The target is a DUF4442 domain-containing protein, shown here as a sequence that may cover just one domain. Its site is a largely hydrophobic surface on the N-terminal helices, which a 66-residue minibinder covers with a β-sheet.

Target sequence: MSLAPLKKAWAFLSPLPYGKTILSIGIGLFVPYTGTIRPRVLDLQPGYSKVLMRDKRVVRNHLNSVHAIALMNLAELSTGLALNFGLPDDAISILTKLEIEYHKKARGDLIAECSVLDVPKVISERHSFNIQVATRDKQGDIVTTAKAQWLVGPARR

Starting binder: DDAEVLQMTLDREKNTFTVILELENGEIATALFEWEYKDENTLTVKISLDDGRSIELEFVFDDDDQ

Here is the predicted structure of the unmutated complex.
Amino acid sequence: MSLAPLKKAWAFLSPLPYGKTILSIGIGLFVPYTGTIRPRVLDLQPGYSKVLMRDKRVVRNHLNSVHAIALMNLAELSTGLALNFGLPDDAISILTKLEIEYHKKARGDLIAECSVLDVPKVISERHSFNIQVATRDKQGDIVTTAKAQWLVGPARR
Amino acid sequence: DDAEVLQMTLDREKNTFTVILELENGEIATALFEWEYKDENTLTVKISLDDGRSIELEFVFDDDDQ
């Protein structure tokens, strides 16, 4: 893979006071999921998930952007698990939109807990599900809130 | 580059990603990413800033990159 696009992005972003942060976030977005968050699924039920992300050195770096992307990945995983565990086996799903808000600096082990009401047992056509999840620290304080839109359809769609 | 991420929004139907940051001086900065896969090995990305400046990037992947 050529580094020319990265050099061009650096020249564009590096003069800005926030440019390195934007570059780091962009790299995390377009580089495939690495598993650096190493999630631990604590509980699954139809329409419910509880997922732990440990505060390990690999999810912390000198740039807050890595932590922000890890939290976004946790929200995607937790909402996806809650939904898909309740879906019939012949349903497929894809995340179409994810909006996350950061309320508190994430320190220590974090738990994302997600509930989805009324997951249908039969999927005959495409349907969008809007799912919310909050991630909390050991003190019980909300670190992030997220809204995820999942498109669900039968296996052939 | 002391900036705090306030919000990120990913929209896979529009292929957009928005980041909202708070800078040390309290100012708000926003960046917008827009992308398109021209084919299985070519990704184009546009990055747009608050001041109207933007840049377009093209990533070409070898078959070995998959």

All structures and binding effects below come from computer modelling, not experiment. Each design is compared with the template, meaning the best binder so far, which is initially the starting sequence.

## Design 1: position 13

Changing binder glutamate 13 to valine is predicted to leave binding about the same. This loop residue goes from having no steady contact to touching target Thr96, apparently too peripheral a gain to matter. The template stays.

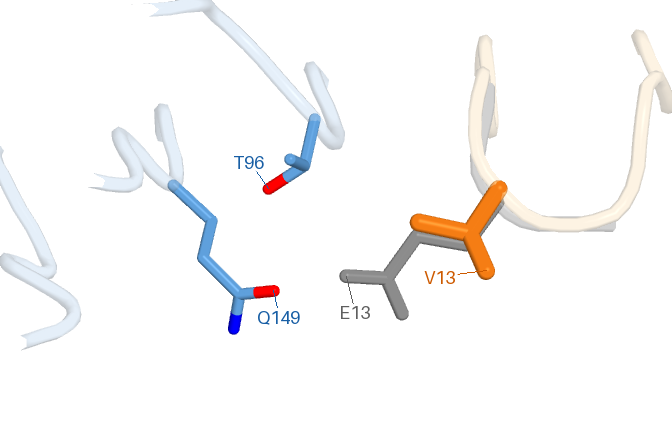
Glutamate 13 to valine near target Thr96 and Gln149, with the old side chain gray, the new one orange and target residues blue. Each close-up shows one of several predicted models, with close polar atoms joined by dashes; a bond that most other predictions lack is treated as absent in the text.

## Design 2: positions 35 and 49

With tryptophan 35 to tyrosine and leucine 49 to alanine, the design is predicted to bind worse. In the template these strand residues cover target Phe30 and Phe12, respectively. Both replacements offer less hydrophobic surface, but the modelled complex is too uncertain to show new contacts, and either could be responsible.

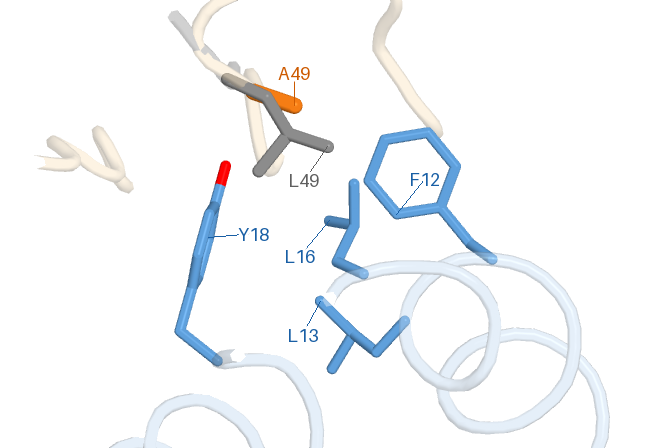
Leucine 49 to alanine, with target Phe12, Leu13, Leu16 and Tyr18.

## Design 3: position 33

Phenylalanine 33 to methionine is expected to have little effect on affinity. The ring, on strand 3, lies against target Ile22 and Gly26, while methionine keeps only Gly26. Small gains elsewhere, such as binder Met8 reaching target Ile25, may compensate. Phenylalanine stays.

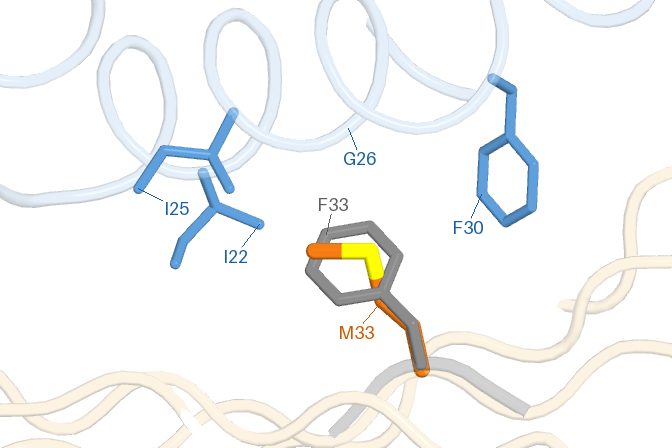
Phenylalanine 33 to methionine, with target Ile22, Ile25, Gly26 and Phe30.

## Design 4: position 33

Changing phenylalanine 33 to tryptophan also leaves predicted binding roughly level. The larger ring adds target Ile25 and Leu29, while binder Val19 loses target Ile22. Since Gly26 has no side chain, it probably leaves room for several bulky shapes. The template is unchanged.

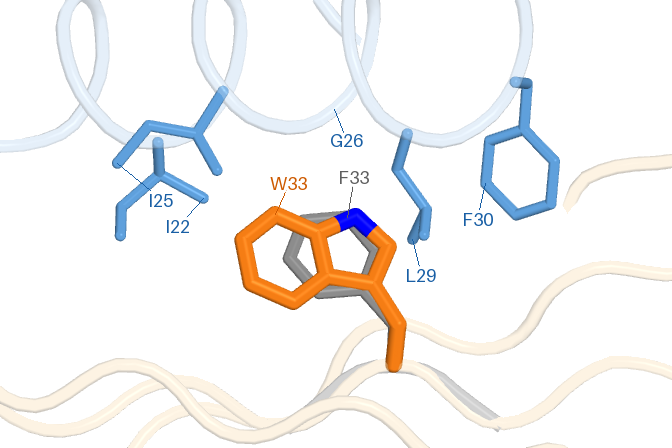
Phenylalanine 33 to tryptophan, with the old binder overlaid on the new pose beside target Ile22, Ile25, Gly26, Leu29 and Phe30.

## Design 5: positions 43 and 55

Together, leucine 43 to phenylalanine and isoleucine 55 to histidine are predicted to impair binding. In the template, Leu43 meets target Phe30, and Ile55 rests on target Lys8 and Phe12. No reliable pose emerges for the variant, so crowding at 43 and added polarity at 55 are only possible explanations.

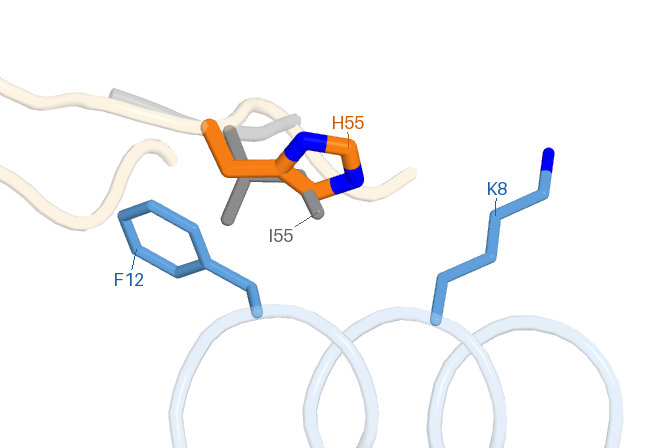
Isoleucine 55 to histidine, with target Lys8 and Phe12.

## Design 6: position 65

Aspartate 65 to tryptophan is expected to enhance affinity greatly. In the binder's C-terminal tail, aspartate touches only target Met1. Tryptophan settles onto a separate patch, formed by target strand residues Ile92, Ser93, Ile94, Leu151, Val152 and Gly153 along with Arg126. Burying a broad ring on this mostly nonpolar surface likely provides a second anchor. This becomes the template.

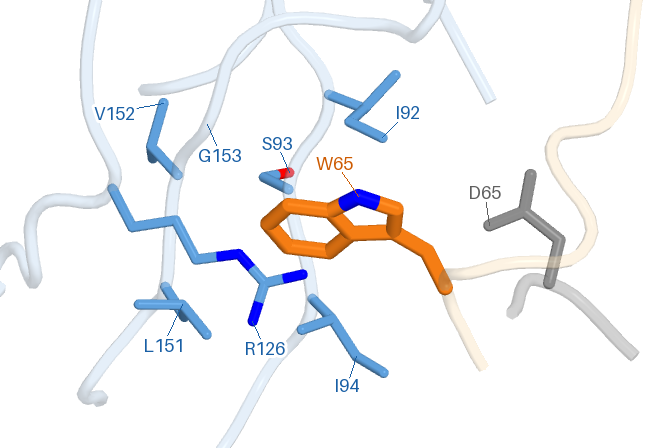
Aspartate 65 to tryptophan, with the old binder overlaid on the new pose and target residues including Ile92, Ile94, Arg126 and Leu151.

## Design 7: positions 2 and 29

Predicted binding hardly moves with aspartate 2 to glutamate and alanine 29 to methionine. Glutamate grazes target Arg40 as well as Pro17, and methionine contacts target Tyr18 just as alanine does. The extra length seems to add little, and neither change is kept.

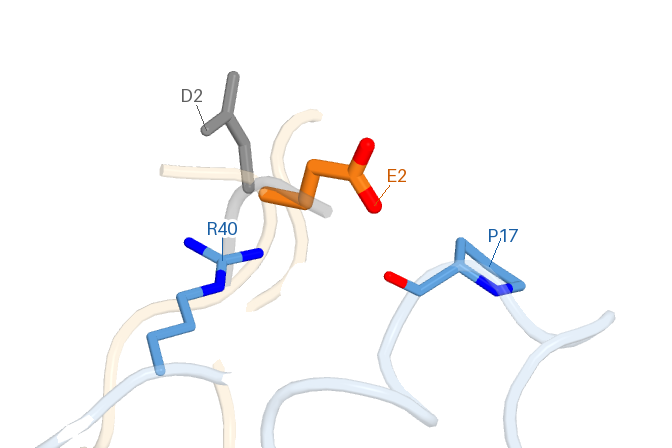
Aspartate 2 to glutamate, with target Pro17 and Arg40.

## Design 8: positions 45 and 59

The design carrying valine 45 to serine and phenylalanine 59 to asparagine is expected to be a weaker binder. Serine nearly loses valine's contact with target Phe30. Asparagine keeps target Pro5 but gives up Met1, hydrogen bonding instead to the Ser2 backbone. That bond apparently cannot repay the pair's lost hydrophobic packing.

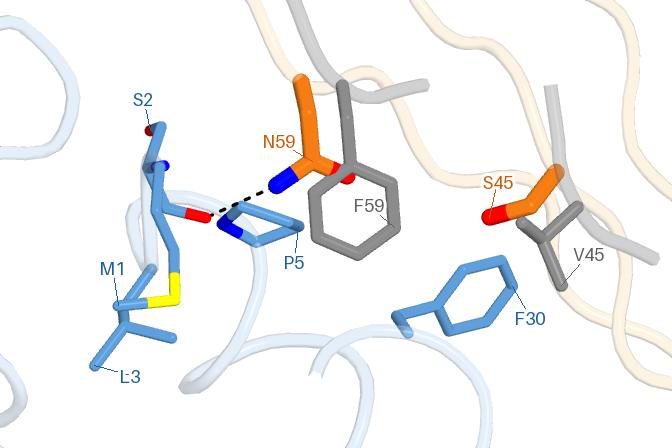
Valine 45 to serine and phenylalanine 59 to asparagine, with target Met1, Ser2, Pro5 and Phe30.

## Design 9: positions 39 and 65

Aspartate 39 to serine plus tryptophan 65 to aspartate is predicted to bind much worse. Loop position 39 has no lasting contact either way. Asp65 leaves the strand patch and returns to target Met1, hydrogen bonding to its backbone. This mirrors design 6, pointing to the missing tryptophan as the main cause.

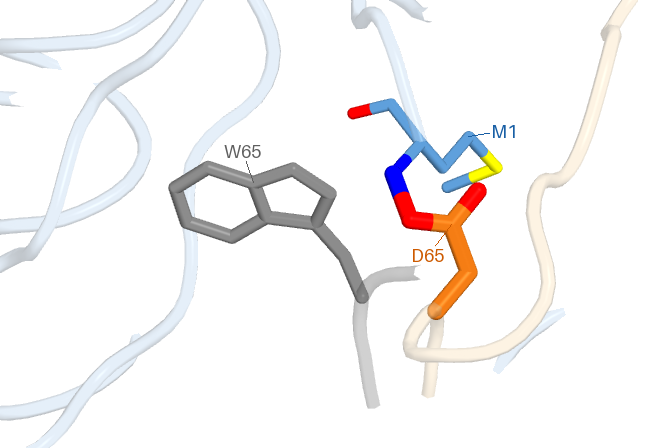
Tryptophan 65 to aspartate, with the old binder overlaid on the new pose beside target Met1.

## Design 10: positions 21 and 60

Combining leucine 21 to asparagine with valine 60 to tyrosine is expected to reduce affinity sharply. The template's Leu21, on strand 2, nestles among target Tyr18, Thr21 and Ile22, whereas Val60 only brushes Met1 and Ser2. Burying a polar amide at 21 is the likelier problem, but the changes are not separated and the variant's pose is unreliable.

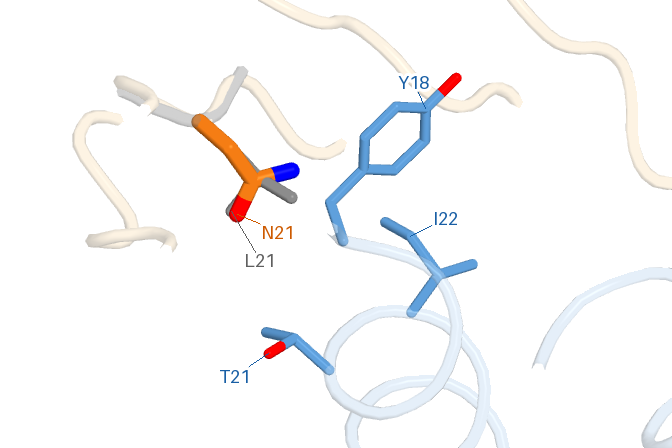
Leucine 21 to asparagine, with the variant overlaid on the earlier pose beside target Tyr18, Thr21 and Ile22.

## Design 11: position 60

Valine 60 to aspartate is predicted to bind about as well as the template. Either side chain only skims target Met1 and Ser2, so the charge probably stays in water. Binder Asp62 loses target Ile92 without evident cost. Valine remains.

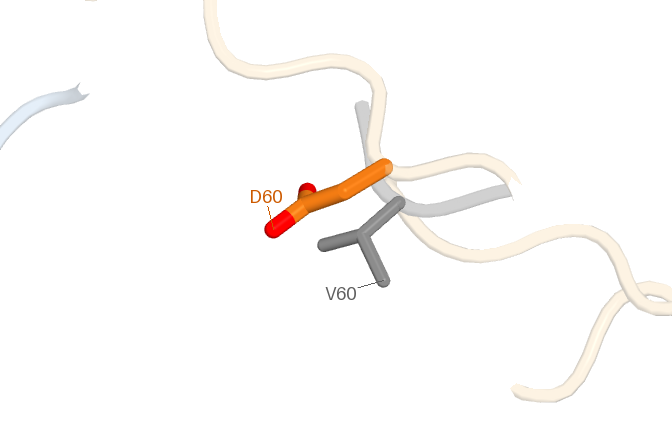
Valine 60 to aspartate, with no target residue close enough to draw.

## Design 12: position 61

Little change in affinity is expected from phenylalanine 61 to serine. The ring's contact with target Met1 almost disappears, suggesting that packing at this end of strand 5 contributes little. The template stays.

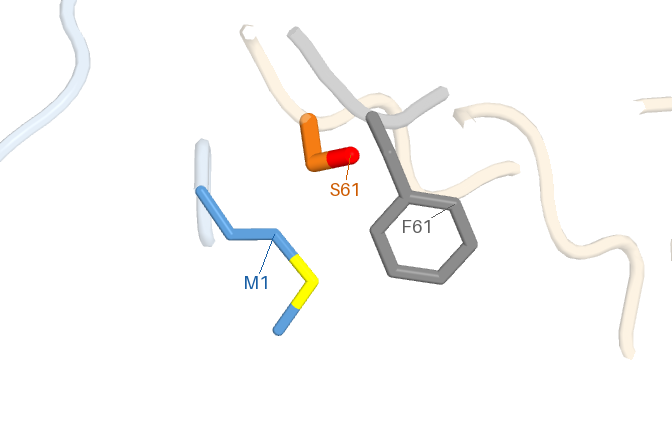
Phenylalanine 61 to serine, with target Met1.

## Design 13: positions 1 and 10

Aspartate 1 to glutamate with leucine 10 to lysine is predicted to improve binding. Asp1 touches target Tyr18 and hydrogen bonds with Lys20, Thr21 and Arg40, while Glu1 simply rests on Pro17. Lys10, on strand 1, gains a faint contact with target Leu29. These contacts do not explain the gain, and both changes enter the template.

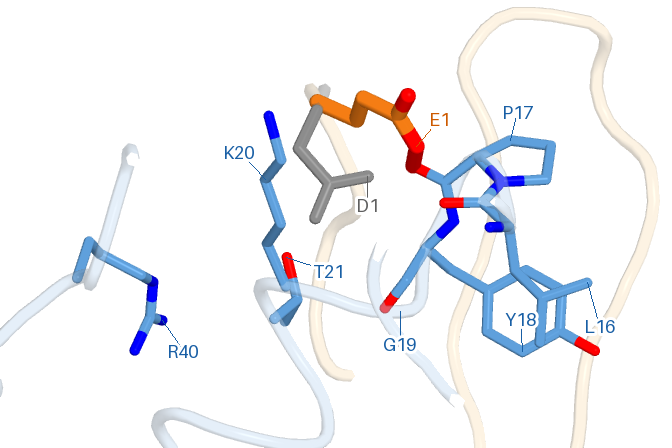
Aspartate 1 to glutamate, with target Pro17, Tyr18, Lys20, Thr21 and Arg40.

## Design 14: position 60

On the new template, valine 60 to aspartate again makes no clear difference to predicted binding. Both residues remain at the fringe of target Met1 and Ser2, and valine is retained.

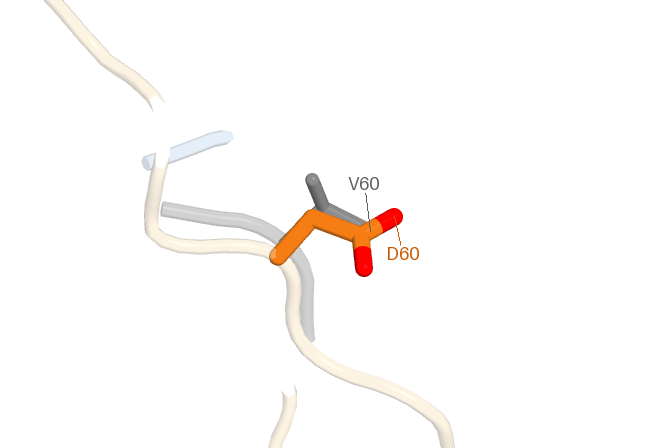
Valine 60 to aspartate, without any target residue near enough to show.

## Design 15: positions 31 and 40

Alanine 31 to valine and glutamate 40 to glycine give what is expected to be a stronger binder. On strand 3, valine keeps alanine's contact with target Ile22 and adds Tyr18, plausibly filling a small hydrophobic gap. Position 40 stays off the target, though glycine could ease its loop, so neither change earns sole credit. Both are carried forward.

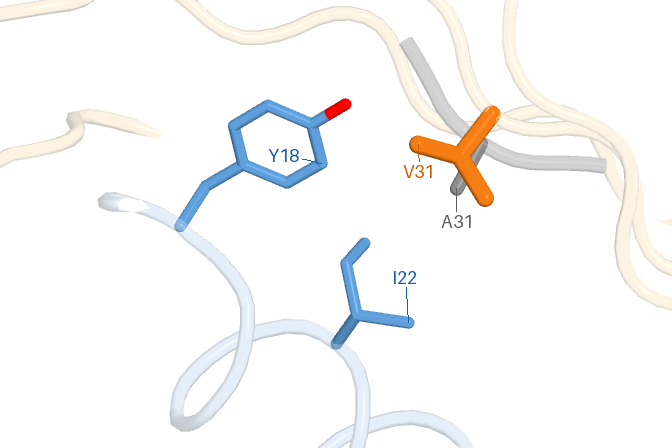
Alanine 31 to valine, with target Tyr18 and Ile22.

## Design 16: positions 33 and 55

Phenylalanine 33 to tyrosine with isoleucine 55 to leucine is predicted to neither improve nor impair binding appreciably. Tyrosine trades target Gly26 for Ile25 and hydrogen bonds to the Ile22 backbone. Leucine adds target Ala9 to Lys8 and Phe12. These similar side chains seem to do equivalent work, and the template stands.

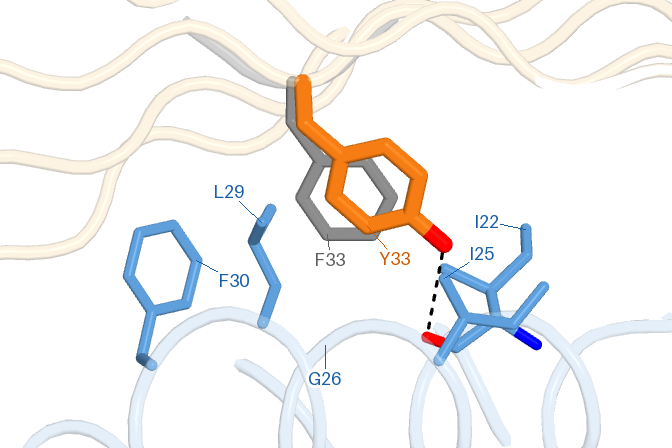
Phenylalanine 33 to tyrosine, with target Ile22, Ile25, Gly26 and Leu29.

## Design 17: position 49

Leucine 49 to tyrosine is expected to reduce affinity. Tyrosine keeps target Phe12 and Leu16 and adds Leu13 and Tyr18, but binder Phe17 loses target Ile25 and binder Leu21 loses target Thr21. The bigger ring may nudge the sheet out of position, so leucine stays.

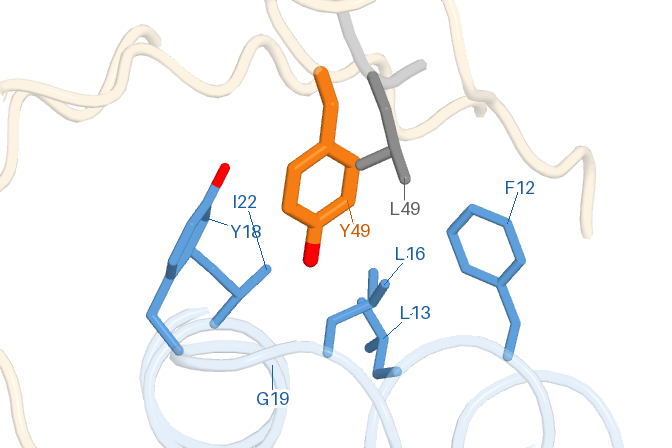
Leucine 49 to tyrosine, with target Phe12, Leu13, Leu16 and Tyr18.

## What the target wants

The best binder is design 15, which is predicted to bind far better than the start. It carries Glu1, Lys10, Val31, Gly40 and Trp65.

Final binder: EDAEVLQMTKDREKNTFTVILELENGEIATVLFEWEYKDGNTLTVKISLDDGRSIELEFVFDDDWQ

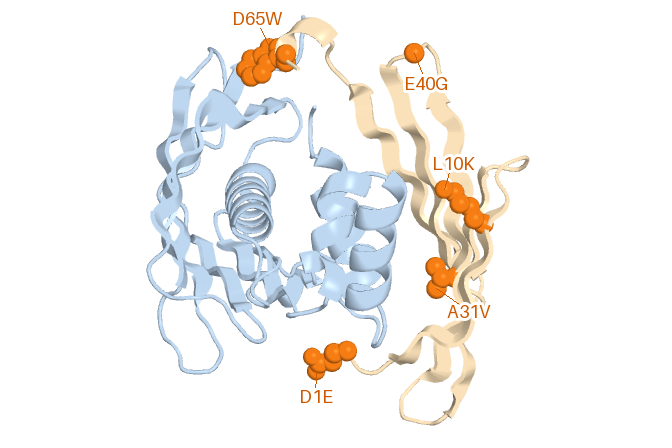
The final complex, with the target pale blue, the binder pale orange and side chains that differ from the start as orange spheres.

The predictions favor a hydrophobic sheet against the target's helices, plus tryptophan at binder position 65 on the patch around target Ile92, Ile94 and Leu151. That tryptophan is the clearest single gain.

On the sheet, they favor aliphatic Leu21 and Val31 against target Tyr18 and Ile22, and a bulky, mostly nonpolar residue at 33. Binder Trp35, Leu43 and Val45 cover target Phe30, Leu49 and Ile55 cover Phe12, and Leu57 and Phe59 cover Pro5. Much of this evidence comes from paired changes, so individual preferences remain tentative.

The models argue against aspartate at 65, tyrosine at 49 and, less certainly, polar residues at 21, 45, 55 and 59. Positions 13, 60 and 61 tolerate the single changes tried, and extra contacts or hydrogen bonds alone do not ensure better predicted binding.